Biochemist: The target is a YkgJ family cysteine cluster protein from Treponema, possibly just one domain of it, and the binder is a 67-residue minibinder.

Target sequence: MLKSILSPAECAACRFCCSFRRKSLWETPLFERDMAVHLKLRYPGTRFREAGGDLVTFDLIHKYKTDNSEEEAACPFLSENGCKLDADEKPFDCSIWPFRASRKNDRIVVVLENTCPAVAKVPRYKIIELLKSGLADKILEYAEKFPDVVKDFDETIMEEIRI

Starting binder sequence: GVRAAIRAAARKARRVRGEYAYIARKRLRHLLRDLREVDFGDPENRRSALITVEFLSPLLERFLRAQ

Modelled complex:
């Protein structure tokens, strides 16, 4: 998806964004329903739950072995070789990482999530070039159609990118 | 050296509070996992590790300033 700015091999090895605490189950990526139907057929045993509006997300409640709120469970599509999903199967959240739509002062803006070392290595001009080439419009259009993908702005972990 | 830089980052990470503490500890855990199998006798590996730690230190400072 964002191969021009992010090494797939680094992301597959890192896996930071592919595990989730019990208390963070609302932070799992959001899927459109027809994609969830497809993924349940392709990966039997995958569970989905309602996530708000027209979106669903995978359900990990059965994967936790303890009551510890800090225990993490892996994304059901994570393999030894990284994410199993084809590029056209990825949820929007994952397909546009490290970018996100965020609500800042009642506006929806495009932000860069800047807590990942792989992203820190990317020259700024490549980030701007990618966003100007249509990606920013796609992010904002998707956020308009599916508002539940929008996260509140947090300047400590996000940077607004103006183009 | 690399080990001193890692220990300094670990000390910073322990001072982070709240939700940023989770991010800080998870990033540190992943760094330590990745470095566990690295041969630090190789100077290129030492340089690479220092670069990764140099990313983590400013991130931790941002978290500390936010609290």
């Amino acid at each position: 998806m964002l191969k021009s700015i992010l090494s797939p091999a680094e992301c597959a090895a890192c896996r930071f964004c592919c595990s989730f605490r019990r208390k963070s189950l609302w932070e799992t990526p959001l899927f459109e329903r027809d994609m969830a139907v497809h993924l349940k057929l392709r990966y039997p045993g995958t569970r989905f739950r309602e996530a708000g509006g027209d979106l669903v997300t995978f359900d990990l409640i059965h994967k936790y072995k303890t009551d510890n709120s800090e225990e993490e469970a892996a994304c059901p599509f994570l393999s030894e070789n990284g994410c199993k999903l084809d590029a056209d199967e990825k949820p929007f959240d994952c397909s546009i990482w490290p970018f996100r739509a965020s609500r800042k002062n009642d506006r929806i803006v495009v932000v860069l999530e800047n807590t990942c070392p792989a992203v820190a290595k990317v020259p700024r001009y490549k980030i701007i070039e990618l966003l100007k080439s249509g990606l920013a419009d796609k992010i904002l259009e998707y956020a308009e159609k599916f508002p539940d993908v929008v996260k509140d702005f947090d300047e400590t972990i996000m940077e607004e990118i103006r183009i | 050296g690399v080990r001193a830089a890692i220990r300094a980052a670990a000390r910073k990470a322990r001072r982070v509070r709240g939700e940023y503490a989770y991010i800080a500890r998870k990033r540190l855990r992943h760094l330590l996992r990745d470095l566990r199998e690295v041969d630090f006798g190789d100077p290129e590996n030492r340089r690479s590790a220092l670069i990764t730690v140099e990313f983590l230190s400013p991130l931790l400072e941002r978290f500390l300033r936010a609290q």

Where do they meet?

Structural biologist: Mostly on target loops, around Ala13 to Phe16, Asn114 to Pro117 and Asp154 to Ile157, with Glu72 on a strand. The binder presents its second and third helices. All structures and binding effects here are computed, and none is measured.

Biochemist: With the starting binder as the running best, what about histidine 30 to aspartate, arginine 33 to histidine and leucine 59 to alanine?

Structural biologist: The predicted effect is strongly negative. Originally, binder His30 and Arg33 hydrogen-bond to the target backbone around Cys14, while Leu59 rests on target Thr115. Shorter side chains may not reach, but the variant has no reliable placement to inspect.

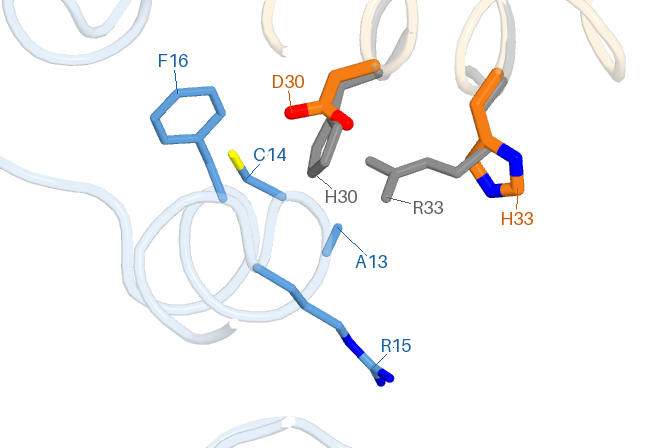
Histidine 30 to aspartate and arginine 33 to histidine, overlaid on the earlier pose, with old side chains gray, new ones orange and target Ala13 to Phe16 blue. Each close-up shows one of several predicted models, with close polar atoms joined by dashes; some don't hold up in repeat predictions, and the text doesn't count them.

Biochemist: And phenylalanine 55 to histidine?

Structural biologist: This variant is expected to be a much weaker binder. Phe55, on the third helix, lies against target Thr115, Cys116, Pro117 and Ala120. A smaller, more polar ring may cover that patch poorly in this design, though its placement is uncertain.

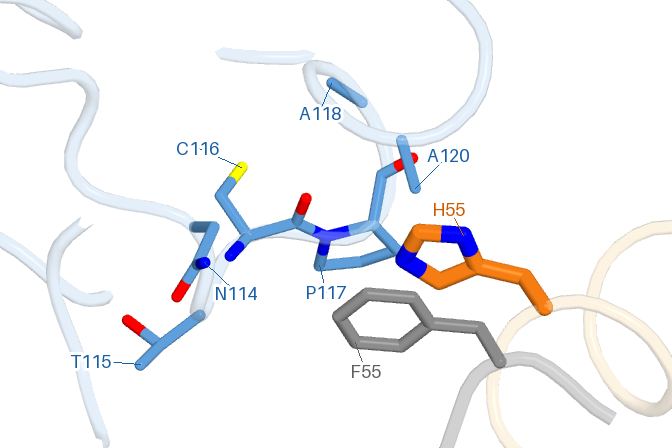
Phenylalanine 55 to histidine, overlaid on the earlier pose beside target Pro117 and Ala120.

Biochemist: What does isoleucine 23 to lysine do?

Structural biologist: It has a large negative predicted effect. Ile23, on the second helix, only grazes target Phe16, Thr115 and Ile157. No dependable complex emerges, but a charge in those fairly nonpolar surroundings could be costly.

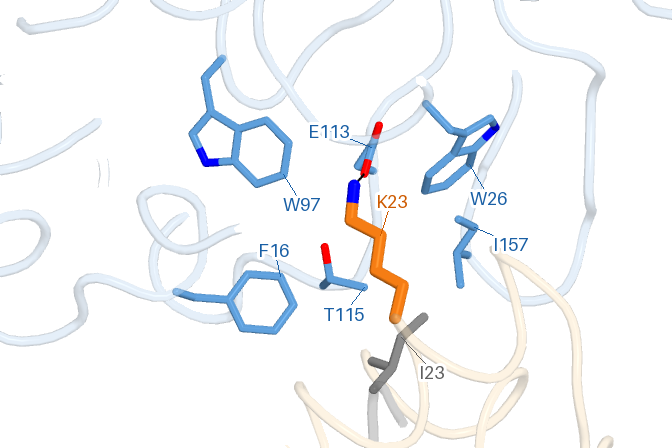
Isoleucine 23 to lysine near target Phe16, Thr115 and Ile157.

Biochemist: How about arginine 27 to tryptophan, phenylalanine 55 to isoleucine and arginine 62 to threonine?

Structural biologist: Much weaker binding is predicted. Binder Arg27 hydrogen-bonds to the backbone of target Thr115, and binder Arg62 to that of Asn114 and Thr156. The replacements probably sacrifice those bonds along with the aromatic packing at 55, although the new contacts are unresolved.

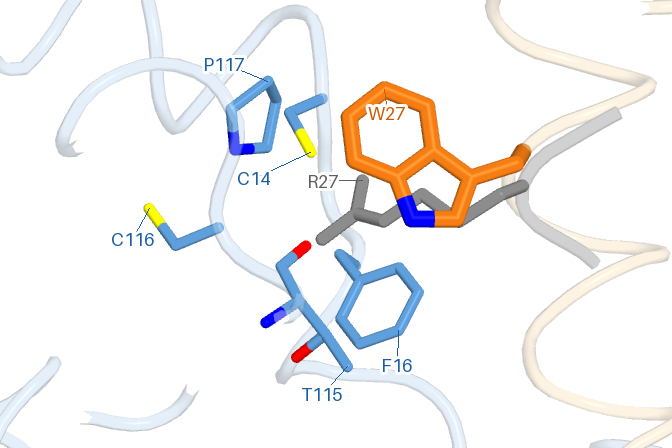
Arginine 27 to tryptophan near target Phe16, Thr115 and Pro117.

Biochemist: And glutamate 19 to arginine?

Structural biologist: The predicted effect is positive, making this the running best. Glu19, in a binder loop, merely brushes target Arg21, whereas Arg19 forms a salt bridge with target Asp154. Reversing the charge appears to suit that acidic partner.

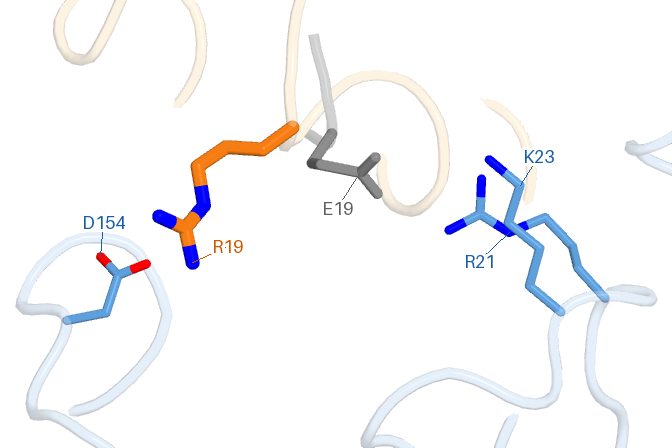
Glutamate 19 to arginine near target Arg21 and Asp154.

Biochemist: From there, what about arginine 19 to phenylalanine, histidine 30 to tyrosine and phenylalanine 63 to tyrosine?

Structural biologist: That is expected to be a far weaker binder. Phenylalanine cannot keep the salt bridge to target Asp154. The tyrosines may also crowd target Phe16, which His30 touches, and Thr156 and Ile157, which Phe63 touches. The variant cannot be placed convincingly, and the causes remain entangled.

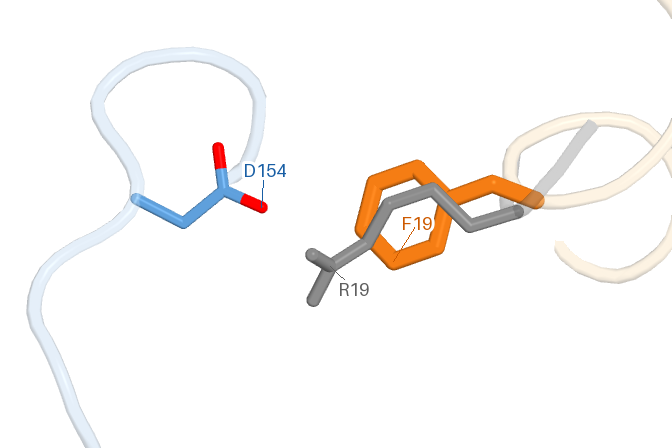
Arginine 19 to phenylalanine, overlaid on the earlier pose beside target Asp154.

Biochemist: What of leucine 28 to methionine, arginine 33 to alanine and phenylalanine 55 to histidine?

Structural biologist: The predicted effect is sharply negative, with no settled arrangement. Binder Leu28 has no lasting contact, but alanine removes Arg33's bonds to the backbone of target Ala13 and Cys14, and histidine may again weaken packing around target Pro117.

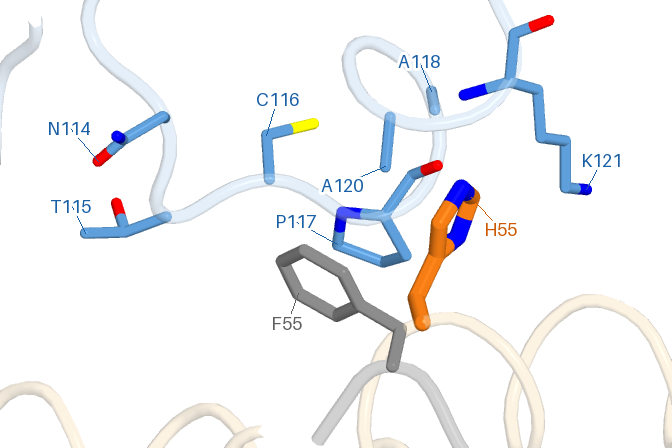
Phenylalanine 55 to histidine, overlaid on the earlier pose near target Pro117, Ala120 and Lys121.

Biochemist: And phenylalanine 55 to histidine alone, with binder Arg19 in place?

Structural biologist: Predicted binding is much weaker here too, and the pose is uncertain. The added salt bridge apparently cannot offset disturbing the contact with target Thr115 to Pro117.

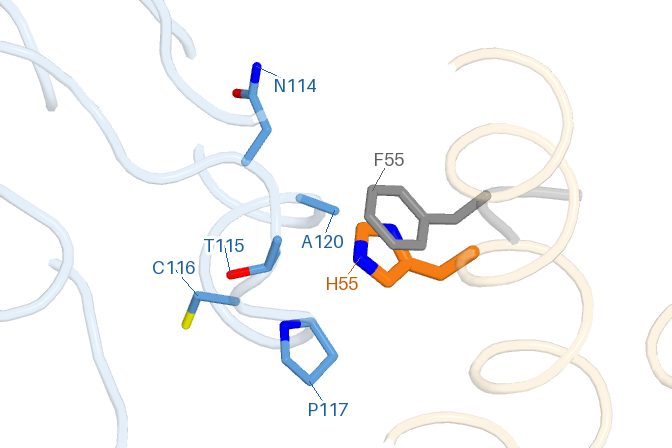
Phenylalanine 55 to histidine beside target Thr115, Pro117 and Ala120.

Biochemist: How do lysine 26 to arginine, arginine 29 to methionine and phenylalanine 63 to tyrosine fare?

Structural biologist: Together their predicted effect is strongly negative. Binder Lys26 and Arg29 both form salt bridges with target Glu72, and Lys26 also hydrogen-bonds to target Phe16 and Ser19. Methionine has no charge, and arginine's broad tip may not fit where lysine's does. No trustworthy pose shows what these or the tyrosine do.

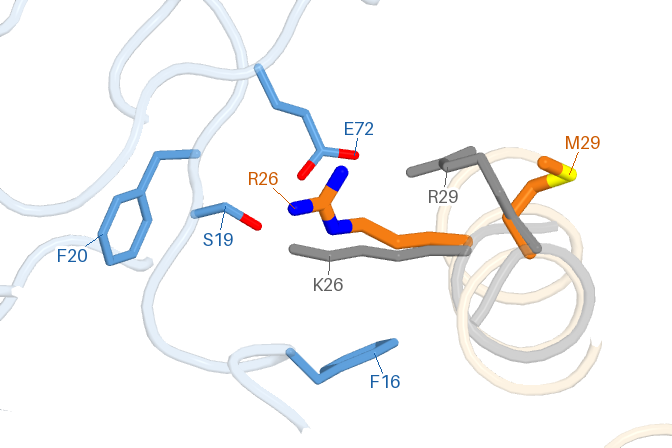
Lysine 26 to arginine and arginine 29 to methionine, overlaid on the earlier pose near target Phe16, Ser19 and Glu72.

Biochemist: What about proline 58 to arginine?

Structural biologist: This is expected to be a stronger binder and becomes the running best, keeping Arg19. Neither residue touches the target consistently, so contacts don't explain the gain. Proline interrupts helical hydrogen bonding, and removing it may steady the third helix.

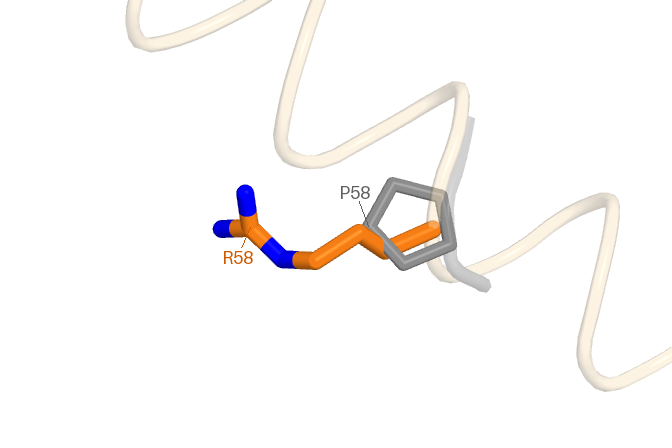
Proline 58 to arginine, with no target residue near enough to draw.

Biochemist: And glycine 1 to serine, arginine 27 to isoleucine and histidine 30 to phenylalanine?

Structural biologist: The predicted effect is heavily negative. Binder position 1 still has no regular partner. Ile27 touches target Phe16, and Phe30 meets target Cys14 and Pro117, but both positions lose their bonds to the target backbone. Binder Tyr22 and Lys26 also lose polar links to target Glu72. A few contacts appear elsewhere, yet neither they nor the nonpolar packing seem to compensate.

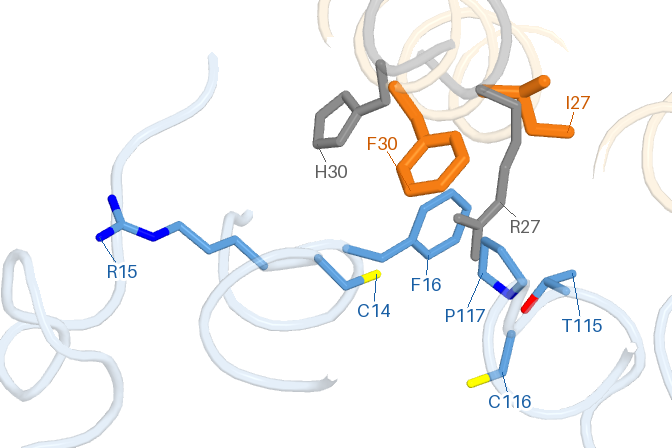
Arginine 27 to isoleucine and histidine 30 to phenylalanine near target Cys14, Phe16 and Pro117.

Biochemist: What happens with leucine 59 to arginine?

Structural biologist: A much weaker binder is expected. Leu59 sits against target Thr115, where a long, charged side chain may be hard to accommodate. Where the arginine would go is unclear.

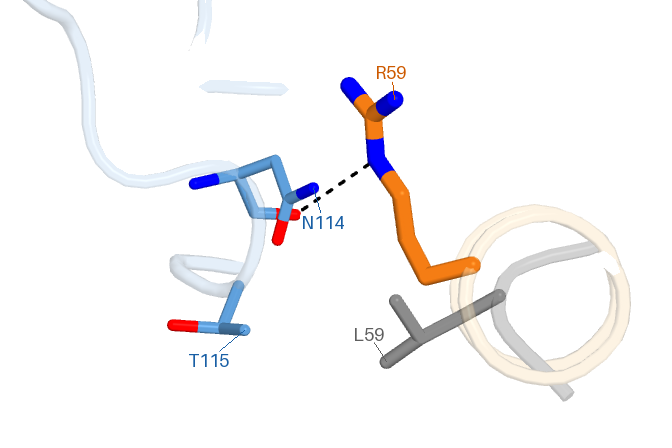
Leucine 59 to arginine beside target Asn114 and Thr115.

Biochemist: And arginine 29 to asparagine, leucine 59 to tyrosine and arginine 62 to threonine?

Structural biologist: These have a large negative predicted effect and yield no credible pose. They remove the charge paired with target Glu72, add bulk by target Thr115 and shorten the side chain reaching target Asn114 and Thr156. Any of those could matter.

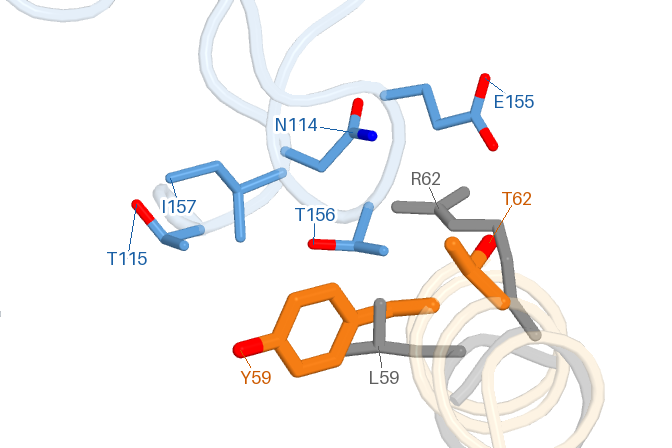
Leucine 59 to tyrosine and arginine 62 to threonine near target Asn114, Thr115 and Thr156.

Biochemist: What does arginine 27 to tryptophan do by itself?

Structural biologist: Binding is predicted to be far weaker. Arg27 lies along target Phe16, Cys116 and Pro117 while bonding to the Thr115 backbone. A rigid double ring probably cannot do both jobs, though its contacts are undetermined.

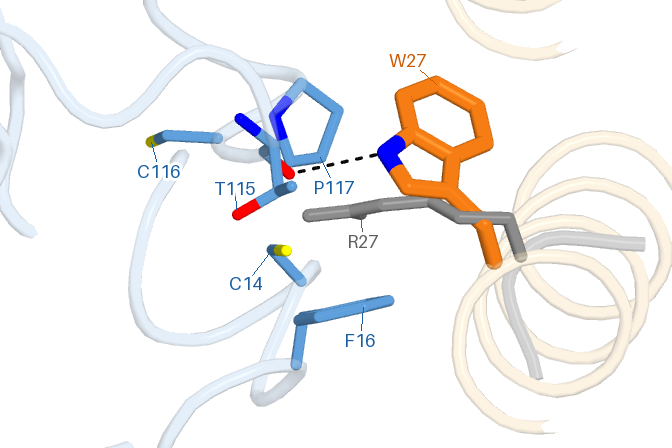
Arginine 27 to tryptophan among target Phe16, Thr115, Cys116 and Pro117.

Biochemist: How about tyrosine 20 to glutamine, arginine 27 to isoleucine and phenylalanine 55 to leucine?

Structural biologist: The predicted effect is strongly negative. Binder Tyr20 hydrogen-bonds to target Asp154 and Thr156 and leans on Ile157. Losing its ring while shrinking positions 27 and 55 may loosen several parts of the site at once, but no clear complex confirms this.

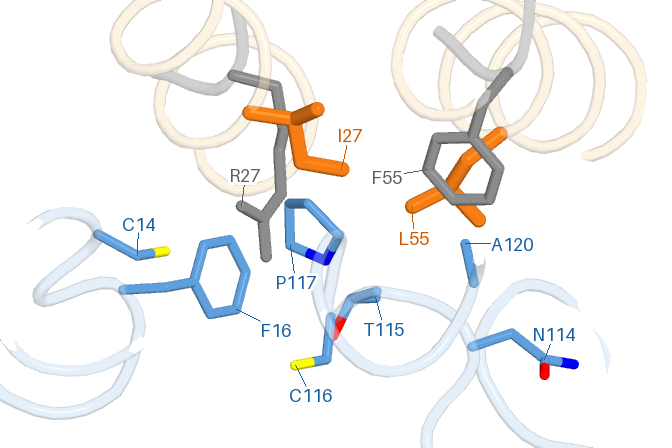
Phenylalanine 55 to leucine and arginine 27 to isoleucine near target Phe16, Pro117 and Ala120.

Biochemist: And phenylalanine 55 to histidine on the present running best?

Structural biologist: The predicted effect is roughly neutral, so the running best stands. His55 keeps only target Ala120, and binder Lys26 loses its salt bridge. In return, binder Ile23 meets target Thr115, while binder Arg33 and Ser48 bond to target Ala13 and Lys121, respectively. Only Arg58 distinguishes this from the previous test of histidine alone, so perhaps a steadier helix tolerates the smaller ring.

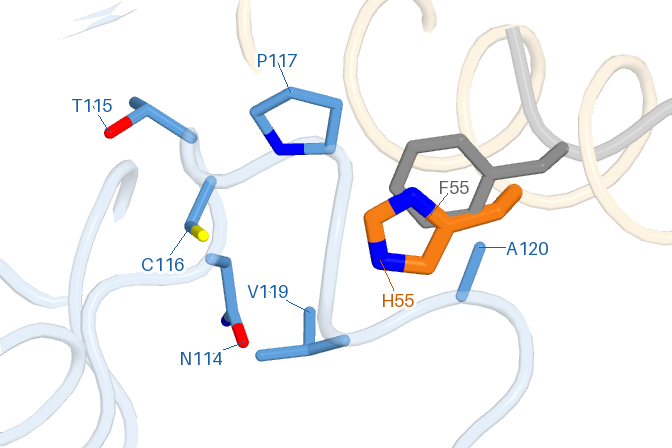
Phenylalanine 55 to histidine near target Pro117, Val119 and Ala120.

Biochemist: What about glutamate 37 to aspartate, phenylalanine 55 to histidine and phenylalanine 63 to methionine?

Structural biologist: This variant is expected to be a stronger binder, and all three replacements enter the running best. His55 rests on target Val119 and Ala120, Met63 preserves contact with target Thr156, and loop position 37 still lacks a steady partner. Binder His30 gains packing against target Cys14 and Pro117, and binder Ile23 against Thr115, although Lys26 loses its salt bridge. Flexible methionine might let the helices settle differently, but no replacement can take individual credit.

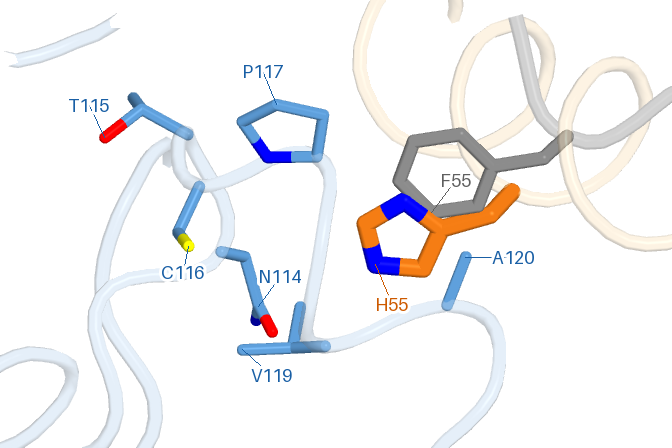
Phenylalanine 55 to histidine beside target Val119 and Ala120.

Biochemist: And lysine 26 to asparagine?

Structural biologist: Its predicted effect is strongly negative. Asn26 still touches target Phe16 but loses the hydrogen bonds to Phe16 and Ser19, presumably because it is too short. Binder Arg27 trades its bond to target Thr115 for one to Asn114, and binder Arg33 lets go of target Cys14.

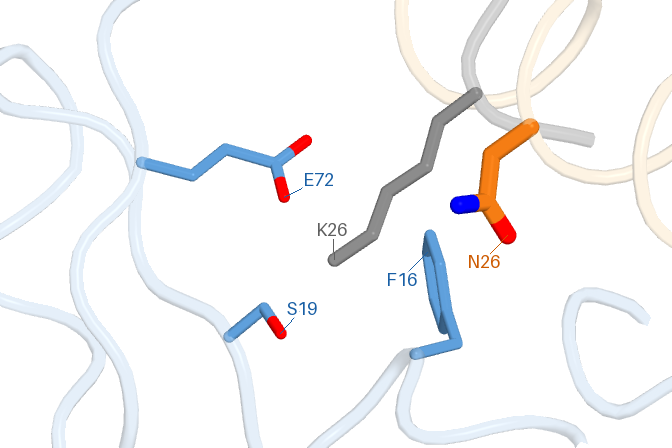
Lysine 26 to asparagine near target Phe16, Ser19 and Glu72.

Biochemist: Which design is best overall?

Structural biologist: The one carrying Arg19, Asp37, His55, Arg58 and Met63. It is expected to be a far stronger binder than the start, and its interface is predicted with confidence.

Its sequence: GVRAAIRAAARKARRVRGRYAYIARKRLRHLLRDLRDVDFGDPENRRSALITVEHLSRLLERMLRAQ

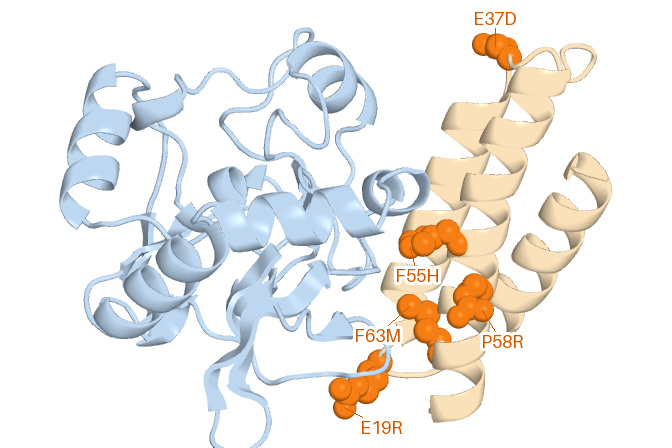
The whole final complex, with the target pale blue, the binder pale orange and side chains differing from the start as orange spheres.

Biochemist: So what does this target want from a binder?

Structural biologist: The predictions favor a second helix whose polar side chains reach the target's loop backbone: Lys26, Arg27, His30 and Arg33, with single replacements supporting the first two. For the target's acidic residues, they favor binder Arg19 and Tyr20 at Asp154, and binder Tyr22 and Arg29 at Glu72.

They also favor nonpolar side chains at binder positions 23, 59 and 63, near target Thr115, Thr156 and Ile157, and a ring at 55 against target Ala120. Histidine serves there only in designs where arginine has replaced proline 58. They argue against that proline, against positive charge at 23 or 59, against tryptophan at 27, and against shortening Lys26.